The target is a tellurite resistance protein from Gammaproteobacteria, possibly a single domain of it: MKKLDRNAALASWFFYQTYGVDKKVSTPQKLHYLSLLLACAKADGDVSQKEMDYFIGAAFARGCTEEMVEALIESETTIDLSTEVVNFIEVNPNAKKSDVLSLLYSAMQVCAADGTYSTEEVNAIRKISSLLGISKEELQKVEDFFAKELSLKQEARVLFVG

The starting binder is a 123-residue nanobody: EVQLLESGGGEVQPGGSLRLSCAASGFLFSSYTMSWYRQAPGKQREWVSTIDKDGNTDYAESVKGRFTISRDNAKNTLYLQMSSLRAEDTAVYYCAKLPPGLYSKDPEDLDYWGQGTLVTVKP

Computed backbone of the complex, before any changes:
């Protein structure tokens, strides 16, 4: 009988709940993905408590250990977005376009978590998308999807929270 | 691709009225906040009015009570009804799309603009 693996179970639930797929990702893939997300949130120099809480939740939902999350948060960042993109490409040379689109979507979620989405954060996401070879039209589809999600969350608050 | 096409500009007498339209394509119009800006000769672009996805509106003090922003989500069209026009309203008027979740009136924070439509209020 195998012991319950909380991190594996949560990651399996997250990918199925979010995208309807069974997916596993390696530790290096997770770390570079999450480093990019955090770099986007820091684009205006500050990360609000709500943005940080969202990032922490997103990292745990993907099956990170407490040690991995602490290391990501404690890393002093002078993060150059171009350097982070190069590092992501080097670790993920076979990344699908859908993986890149989901990364851009996740970055929008983290950056907008406190209800304030700064121009610096918008520009950071657009810079990353360009460096990763995503056209303006493809990015607009991701923005449309995110806009629908924001509307759905507002409806959920009205219906289920009051 | 995102496209914003303004129309409805022209020459008008002081006190007159015009209705501007902006045809939008390439994005899910109904889910976005939309704005009008204007640029008078030799001036910087300035914010005129904003309407959010739920129909809530806001106006610059200089146009409040004279201009009305509206949207038709079925036709993907933004409107600006202008009345009681004055010489200082002479400008090129631009339609603008805000990214989801961004709150800004500063024209330097936006990167999706139409080509503009000229409104001239005669002396």
């Amino acid at each position: 009988m195998k012991k319950l693996d909380r991190n594996a179970a949560l990651a399996s639930w997250f990918f199925y709940q979010t995208y309807g797929v069974d997916k596993k990702v390696s530790t290096p893939q997770k770390l570079h993905y999450l480093s990019l997300l955090l770099a986007c949130a820091k684009a205006d120099g500050d990360v609000s408590q709500k943005e940080m809480d969202y990032f922490i939740g997103a990292a745990f939902a993907r099956g990170c250990t407490e040690e991995m999350v602490e290391a990501l948060i404690e890393s002093e960042t002078t993060i150059d977005l171009s350097t982070e993109v190069v590092n992501f490409i080097e670790v993920n040379p076979n990344a699908k376009k859908s993986d890149v689109l989901s990364l851009l979507y996740s970055a929008m979620q983290v950056c907008a978590a406190d209800g304030t989405y700064s121009t610096e954060e918008v520009n950071a996401i657009r810079k990353i998308s360009s460096l990763l070879g995503i056209s303006k039209e493809e990015l607009q589809k991701v923005e449309d999807f995110f806009a629908k999600e924001l509307s759905l969350k507002q409806e959920a608050r009205v219906l289920f929270v009051g | 691709e995102v496209q914003l096409l303004e129309s409805g500009g022209g020459e008008v007498q002081p006190g007159g009225s015009l209705r501007l339209s902006c045809a939008a394509s390439g994005f899910l119009f109904s889910s976005y906040t939309m704005s009008w800006y204007r640029q008078a000769p030799g001036k910087q672009r300035e914010w005129v009015s904003t309407i959010d996805k739920d129909g809530n509106t806001d106006y610059a003090e200089s146009v409040k009570g004279r201009f009305t922003i509206s949207r038709d989500n079925a036709k993907n069209t933004l409107y600006l009804q202008m009345s009681s026009l004055r010489a200082e309203d002479t400008a090129v008027y631009y339609c603008a799309k805000l990214p989801p979740g961004l709150y800004s009136k500063d024209p330097e924070d936006l990167d999706y603009w139409g080509q503009g439509t000229l409104v001239t209020v005669k002396p």

Numbering is sequential along each chain and follows no antibody scheme. The site is mostly helical. Binder CDR1 lies against target Q140, D144, A147 and K148, while CDR3 reaches from target T119, V122 and R126 across to E143 and F146, so nonpolar patches sit close beside charges of both signs. All structures and mutation effects here are inferred from computational predictions, and none is measured. Each step mutates the parent, the best design up to that point.

## Step 1: L110→M

Binder L110, in CDR3, makes no steady contact with the target. With the parent as the baseline, L110→M raises predicted affinity and is carried forward. The methionine finds no steady partner either, and binder L102 stops packing on target S118, so the contacts do not explain the gain.

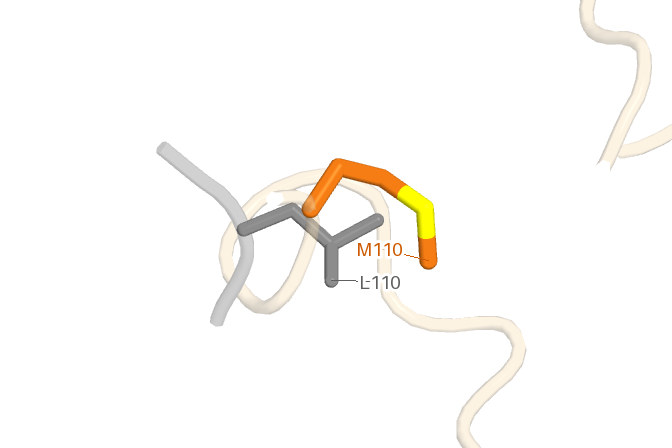
L110→M, with the old side chain gray and the new one orange; target residues, blue in other close-ups, are too distant to draw. Dashes in these pictures mark polar contacts in a single prediction; a bond that most other predictions lack is treated as absent in the text.

## Step 2: P100→V

P100 in CDR3 rests against target E143, F146 and A147. Placed in the parent, P100→V shifts modelled binding favorably and is kept. Valine retains that packing and adds a backbone hydrogen bond to E143, plausibly because it has the amide hydrogen that proline lacks. Binder K97, L102 and D111 also gain contacts with target Q140, V122 and K136 respectively, although CDR1 loses some packing.

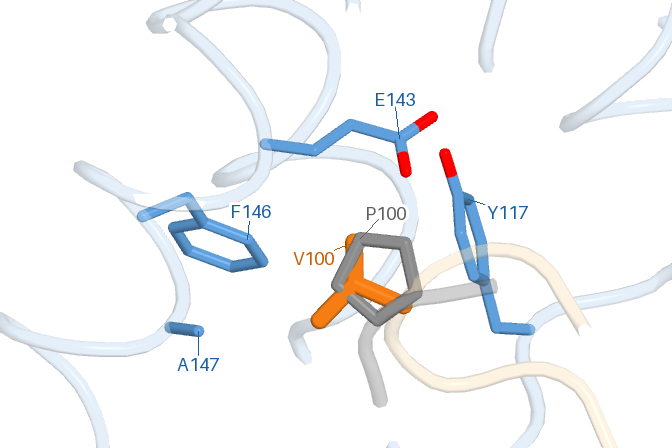
P100→V beside target Y117, E143, F146 and A147.

## Step 3: Y112→D

Y112, at the end of CDR3, lies against target K136. Per the model, binding after Y112→D moves downward, and the parent stays. Aspartate forms a salt bridge with K136, but binder D111 loses its backbone hydrogen bond to that lysine, and binder L102 leaves target V122. The charge pair probably cannot repay the loss of aromatic packing.

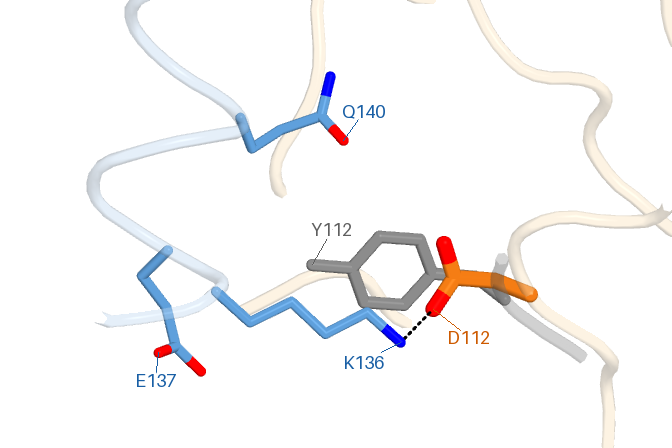
Y112→D with target K136, E137 and Q140.

## Step 4: D111→E

D111 in CDR3 bonds through its backbone to target K136 and sits near the like charge of target E143. The predicted grip of the D111→E variant loosens, so it is set aside. Glutamate packs against target R126 and forms a salt bridge with it, while the K136 bond and binder L102's contact with target V122 disappear. The longer side chain may pull the loop out of register.

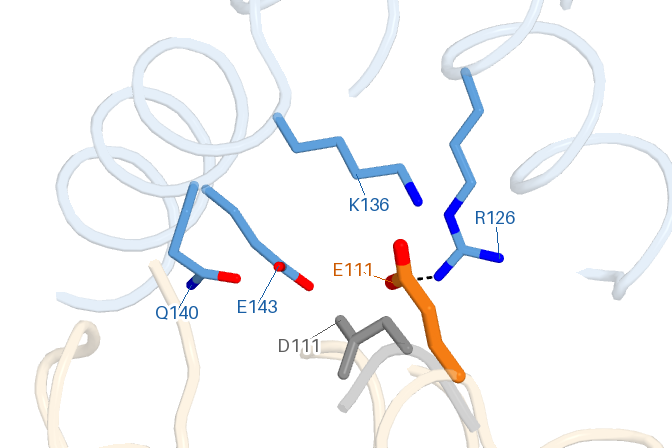
D111→E among target R126, K136, Q140 and E143.

## Step 5: K97→N and L102→Q

In CDR3, K97 hydrogen-bonds to target Q140 and L102 touches target V122. Against the parent, K97→N with L102→Q sharply lowers predicted affinity, and both are dropped. The variant cannot be placed reliably on the target, leaving no new contacts to read. Losing lysine's reach and charge, leucine's nonpolar surface, or both could be responsible.

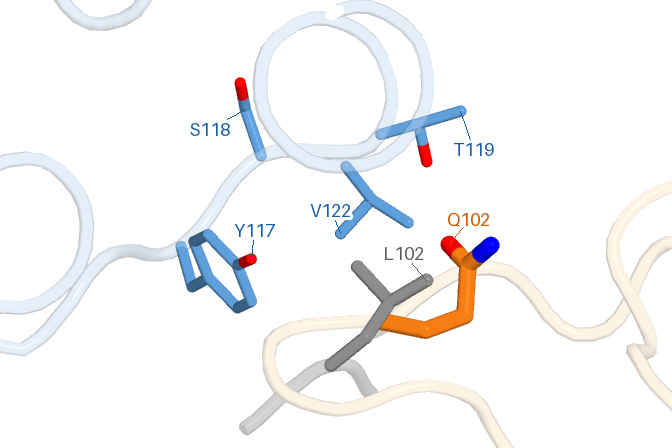
L102→Q, with the variant laid onto the parent's pose, near target Y117, S118, T119 and V122.

## Step 6: Y32→S and P99→V

Y32 in CDR1 hydrogen-bonds to target Q140 and D144 and to the backbone of E143 and D144. P99 in CDR3 sits on target V122. Together, Y32→S and P99→V shift modelled binding very unfavorably, and neither is kept. No dependable binding pose emerges. Serine is probably too short for tyrosine's bonds and valine may relax the loop, but the two effects cannot be separated.

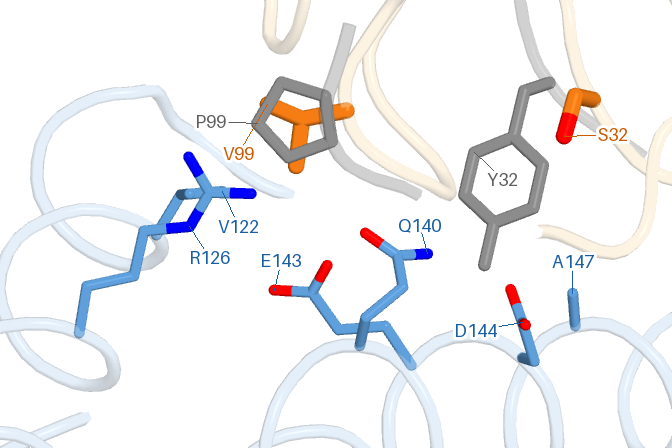
Y32→S and P99→V with target V122, R126, Q140, E143, D144 and A147.

## Step 7: K97→H and D111→N

Binder K97 bonds to target Q140, and binder D111 holds target K136 while lying near E143. Computed binding after K97→H and D111→N moves downward, so the parent stands. Histidine keeps the Q140 bond. Asparagine keeps the K136 bond and adds hydrogen bonds to target R126, Q140 and E143, and binder Y112 gains one to the K136 backbone. These richer contacts do not explain the loss, though removing the charges may matter.

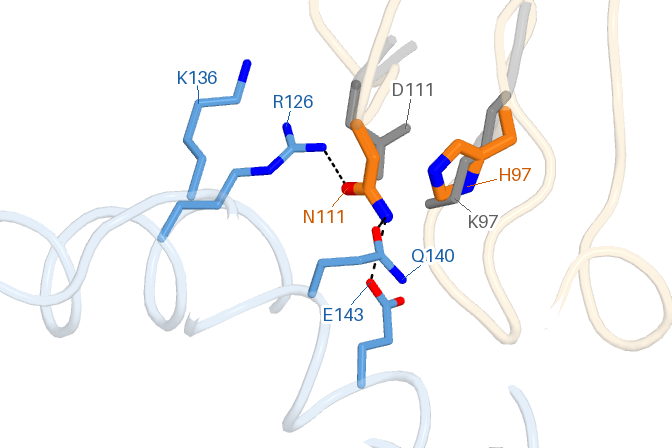
K97→H and D111→N among target R126, K136, Q140 and E143.

## Step 8: L28→R and P99→D

L28 in CDR1 packs against target D144 and K148, with a backbone hydrogen bond to D144, while binder P99 covers target V122. With L28→R and P99→D, the predicted grip loosens greatly, and the pair is discarded. The pose is too uncertain to assign contacts. Arginine beside K148 could be repulsive, and aspartate may suit V122 poorly, but this step isolates neither.

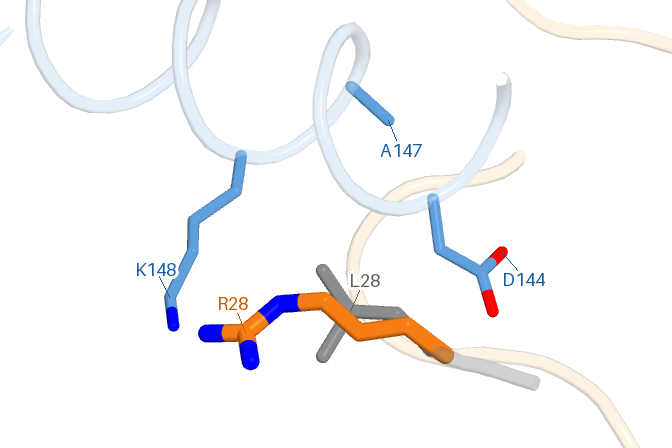
L28→R beside target D144, A147 and K148.

## Step 9: G101→L and Y112→W

In CDR3, G101 only grazes target Y117, and Y112 leans on target K136. Relative to the parent, G101→L with Y112→W raises predicted affinity, and both are carried forward. Leucine reaches target L150. Tryptophan spreads over target K136 and E137 and hydrogen-bonds to Q140, while binder L102 gives up target V122. Added packing surface likely helps, though neither mutation can be credited alone.

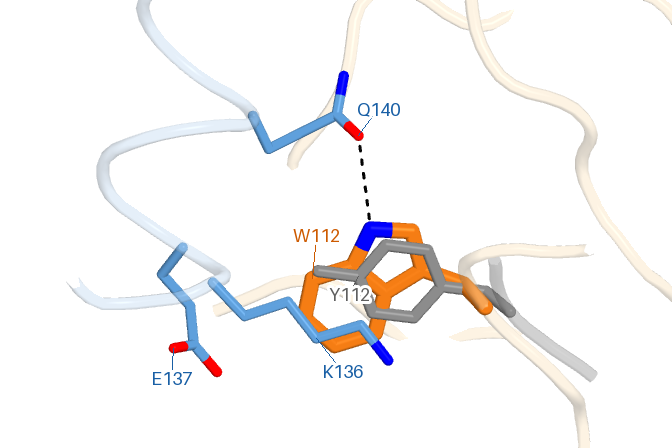
Y112→W against target K136, E137 and Q140.

## Step 10: P99→K

Binder P99 still rests on target V122. Placed in the new parent, P99→K shifts modelled binding very unfavorably and is rejected. Lysine keeps the V122 contact and forms a salt bridge with target E143, but comes close to the positive target R126, and binder D109 loses its packing on target T119. Repulsion and the loss of proline's rigidity may outweigh the new pairing.

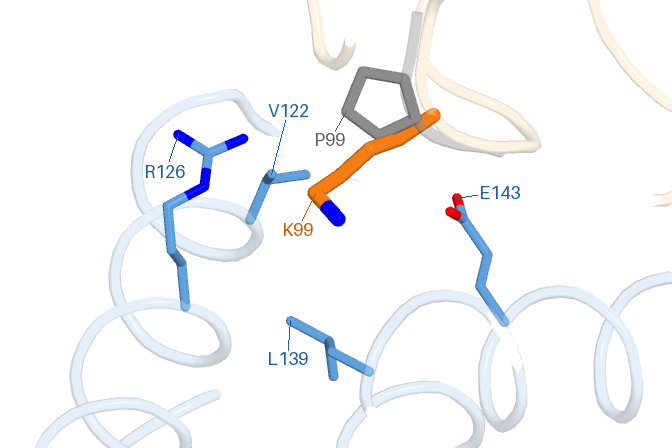
P99→K among target V122, R126, L139 and E143.

## Step 11: E108→R

E108 in CDR3 makes only glancing contact with target R126. Per the model, binding after E108→R moves neither up nor down appreciably, and the parent keeps its glutamate. Arginine has no steady target contact, which suggests that the position is peripheral enough to tolerate a charge reversal.

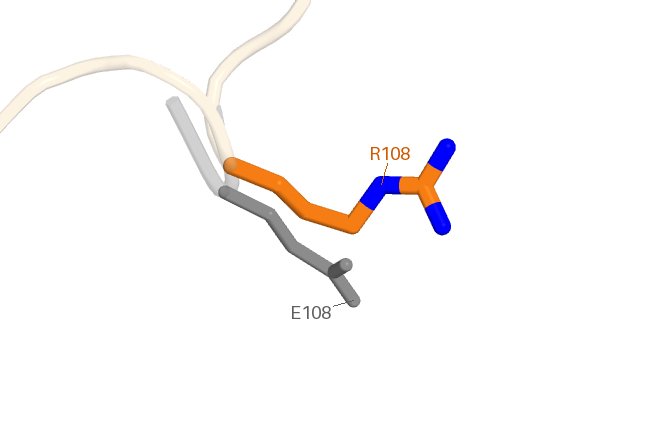
E108→R, with no target residue near enough to draw.

## Step 12: F27→A

F27 in CDR1 packs against target Q140. The predicted grip of the F27→A variant loosens greatly, so phenylalanine stays. Alanine still touches Q140, but binder Y32 loses its hydrogen bond to the target E143 backbone. So large a penalty for a modest change in contacts suggests that the ring also braces CDR1 and positions Y32.

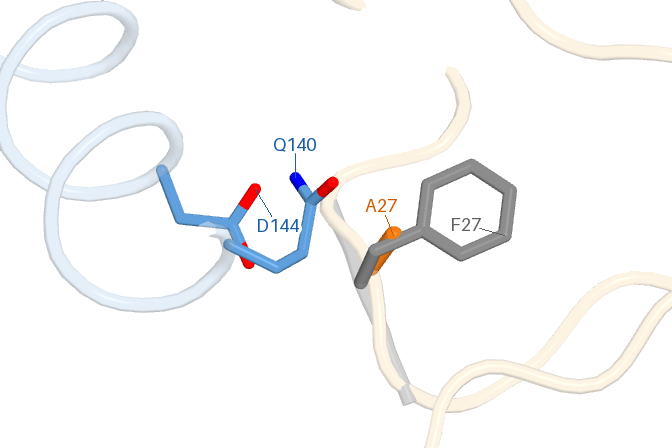
F27→A near target Q140 and D144.

## Step 13: P99→D

Binder P99, on target V122, now becomes aspartate without an accompanying mutation. With the parent as the baseline, P99→D sharply lowers predicted affinity and is dropped. Aspartate packs against target V122 and E143, and both it and binder D111 form salt bridges with target R126, but it also meets the like charge of E143. This mirrors lysine: between R126 and E143, either charge probably pays a penalty, and both replacements give up proline's backbone constraint.

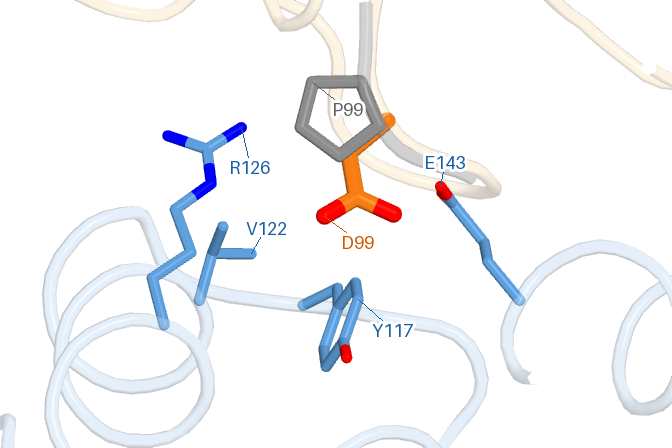
P99→D among target Y117, V122, R126 and E143.

## Step 14: Y32→H

Binder Y32 packs against target E143 while bonding to Q140, D144 and the adjoining target backbone. Computed binding after Y32→H moves downward, and the parent is unchanged. Histidine retains only the Q140 bond. Binder K97 also loses a salt bridge to target E143, V100 its packing on target F146, and W112 its bond to Q140. The shorter ring apparently cannot span tyrosine's network, and the disturbance seems to spread into CDR3.

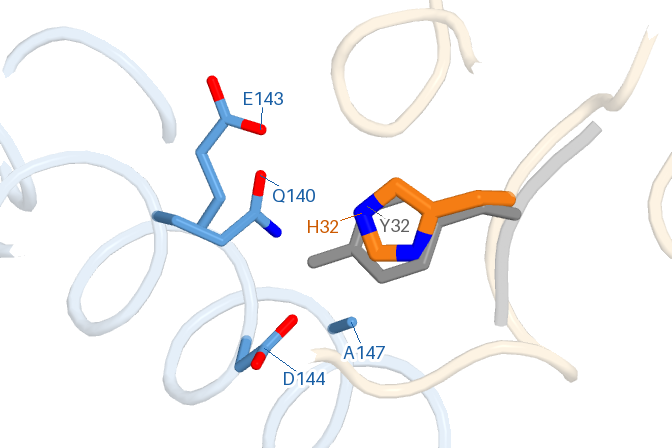
Y32→H with target Q140, E143, D144 and A147.

## Step 15: Y32→M

The same binder tyrosine, engaging target Q140, E143 and D144, is exchanged for methionine. In the parent, Y32→M shifts modelled binding unfavorably and is not kept. Methionine preserves the E143 packing but none of the hydrogen bonds. Taken with histidine, this suggests that the site rewards tyrosine's combination of ring, reach and hydroxyl.

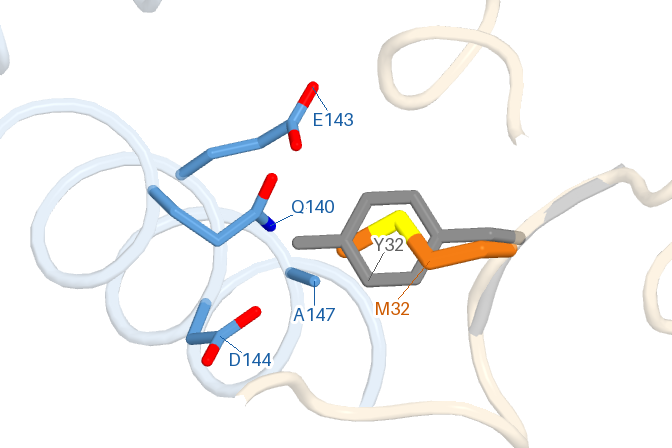
Y32→M with target Q140, E143, D144 and A147.

## The best design and what the target favors

The best design is that of step 9, carrying P100→V, G101→L, L110→M and Y112→W. Its interface is confidently modelled, and its predicted binding is far better than the start's.

Its sequence is: EVQLLESGGGEVQPGGSLRLSCAASGFLFSSYTMSWYRQAPGKQREWVSTIDKDGNTDYAESVKGRFTISRDNAKNTLYLQMSSLRAEDTAVYYCAKLPVLLYSKDPEDMDWWGQGTLVTVKP

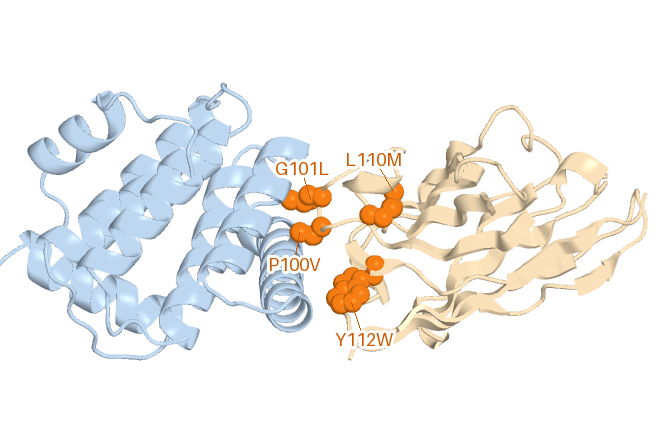
The whole final complex, with the target pale blue, the binder pale orange and side chains that differ from the start as orange spheres.

The predictions favor a binder that holds the target helix around Q140, E143 and D144 with both CDR1 and CDR3. In CDR1, that means tyrosine at 32 for its hydrogen bonds and phenylalanine at 27, probably as a brace, with L28 lying against target D144 and K148. In CDR3, they favor proline at 99 over target V122, and valine at 100, which packs against target F146 and offers its backbone to E143. Leucine at 101, toward target L150, and tryptophan at 112, over target K136 and E137, are favored as a pair. Binder D111 is best retained, as is K97, though the lysine was only changed alongside other residues. Methionine is preferred at 110 for no visible reason, and 108 accepts either charge.

The changes to avoid are a charge at binder position 99, smaller side chains at 27 or 32, and an acid in place of the ring at 112. A new salt bridge is a poor guide on this surface: those made from positions 99, 111 and 112 all come with weaker predicted binding.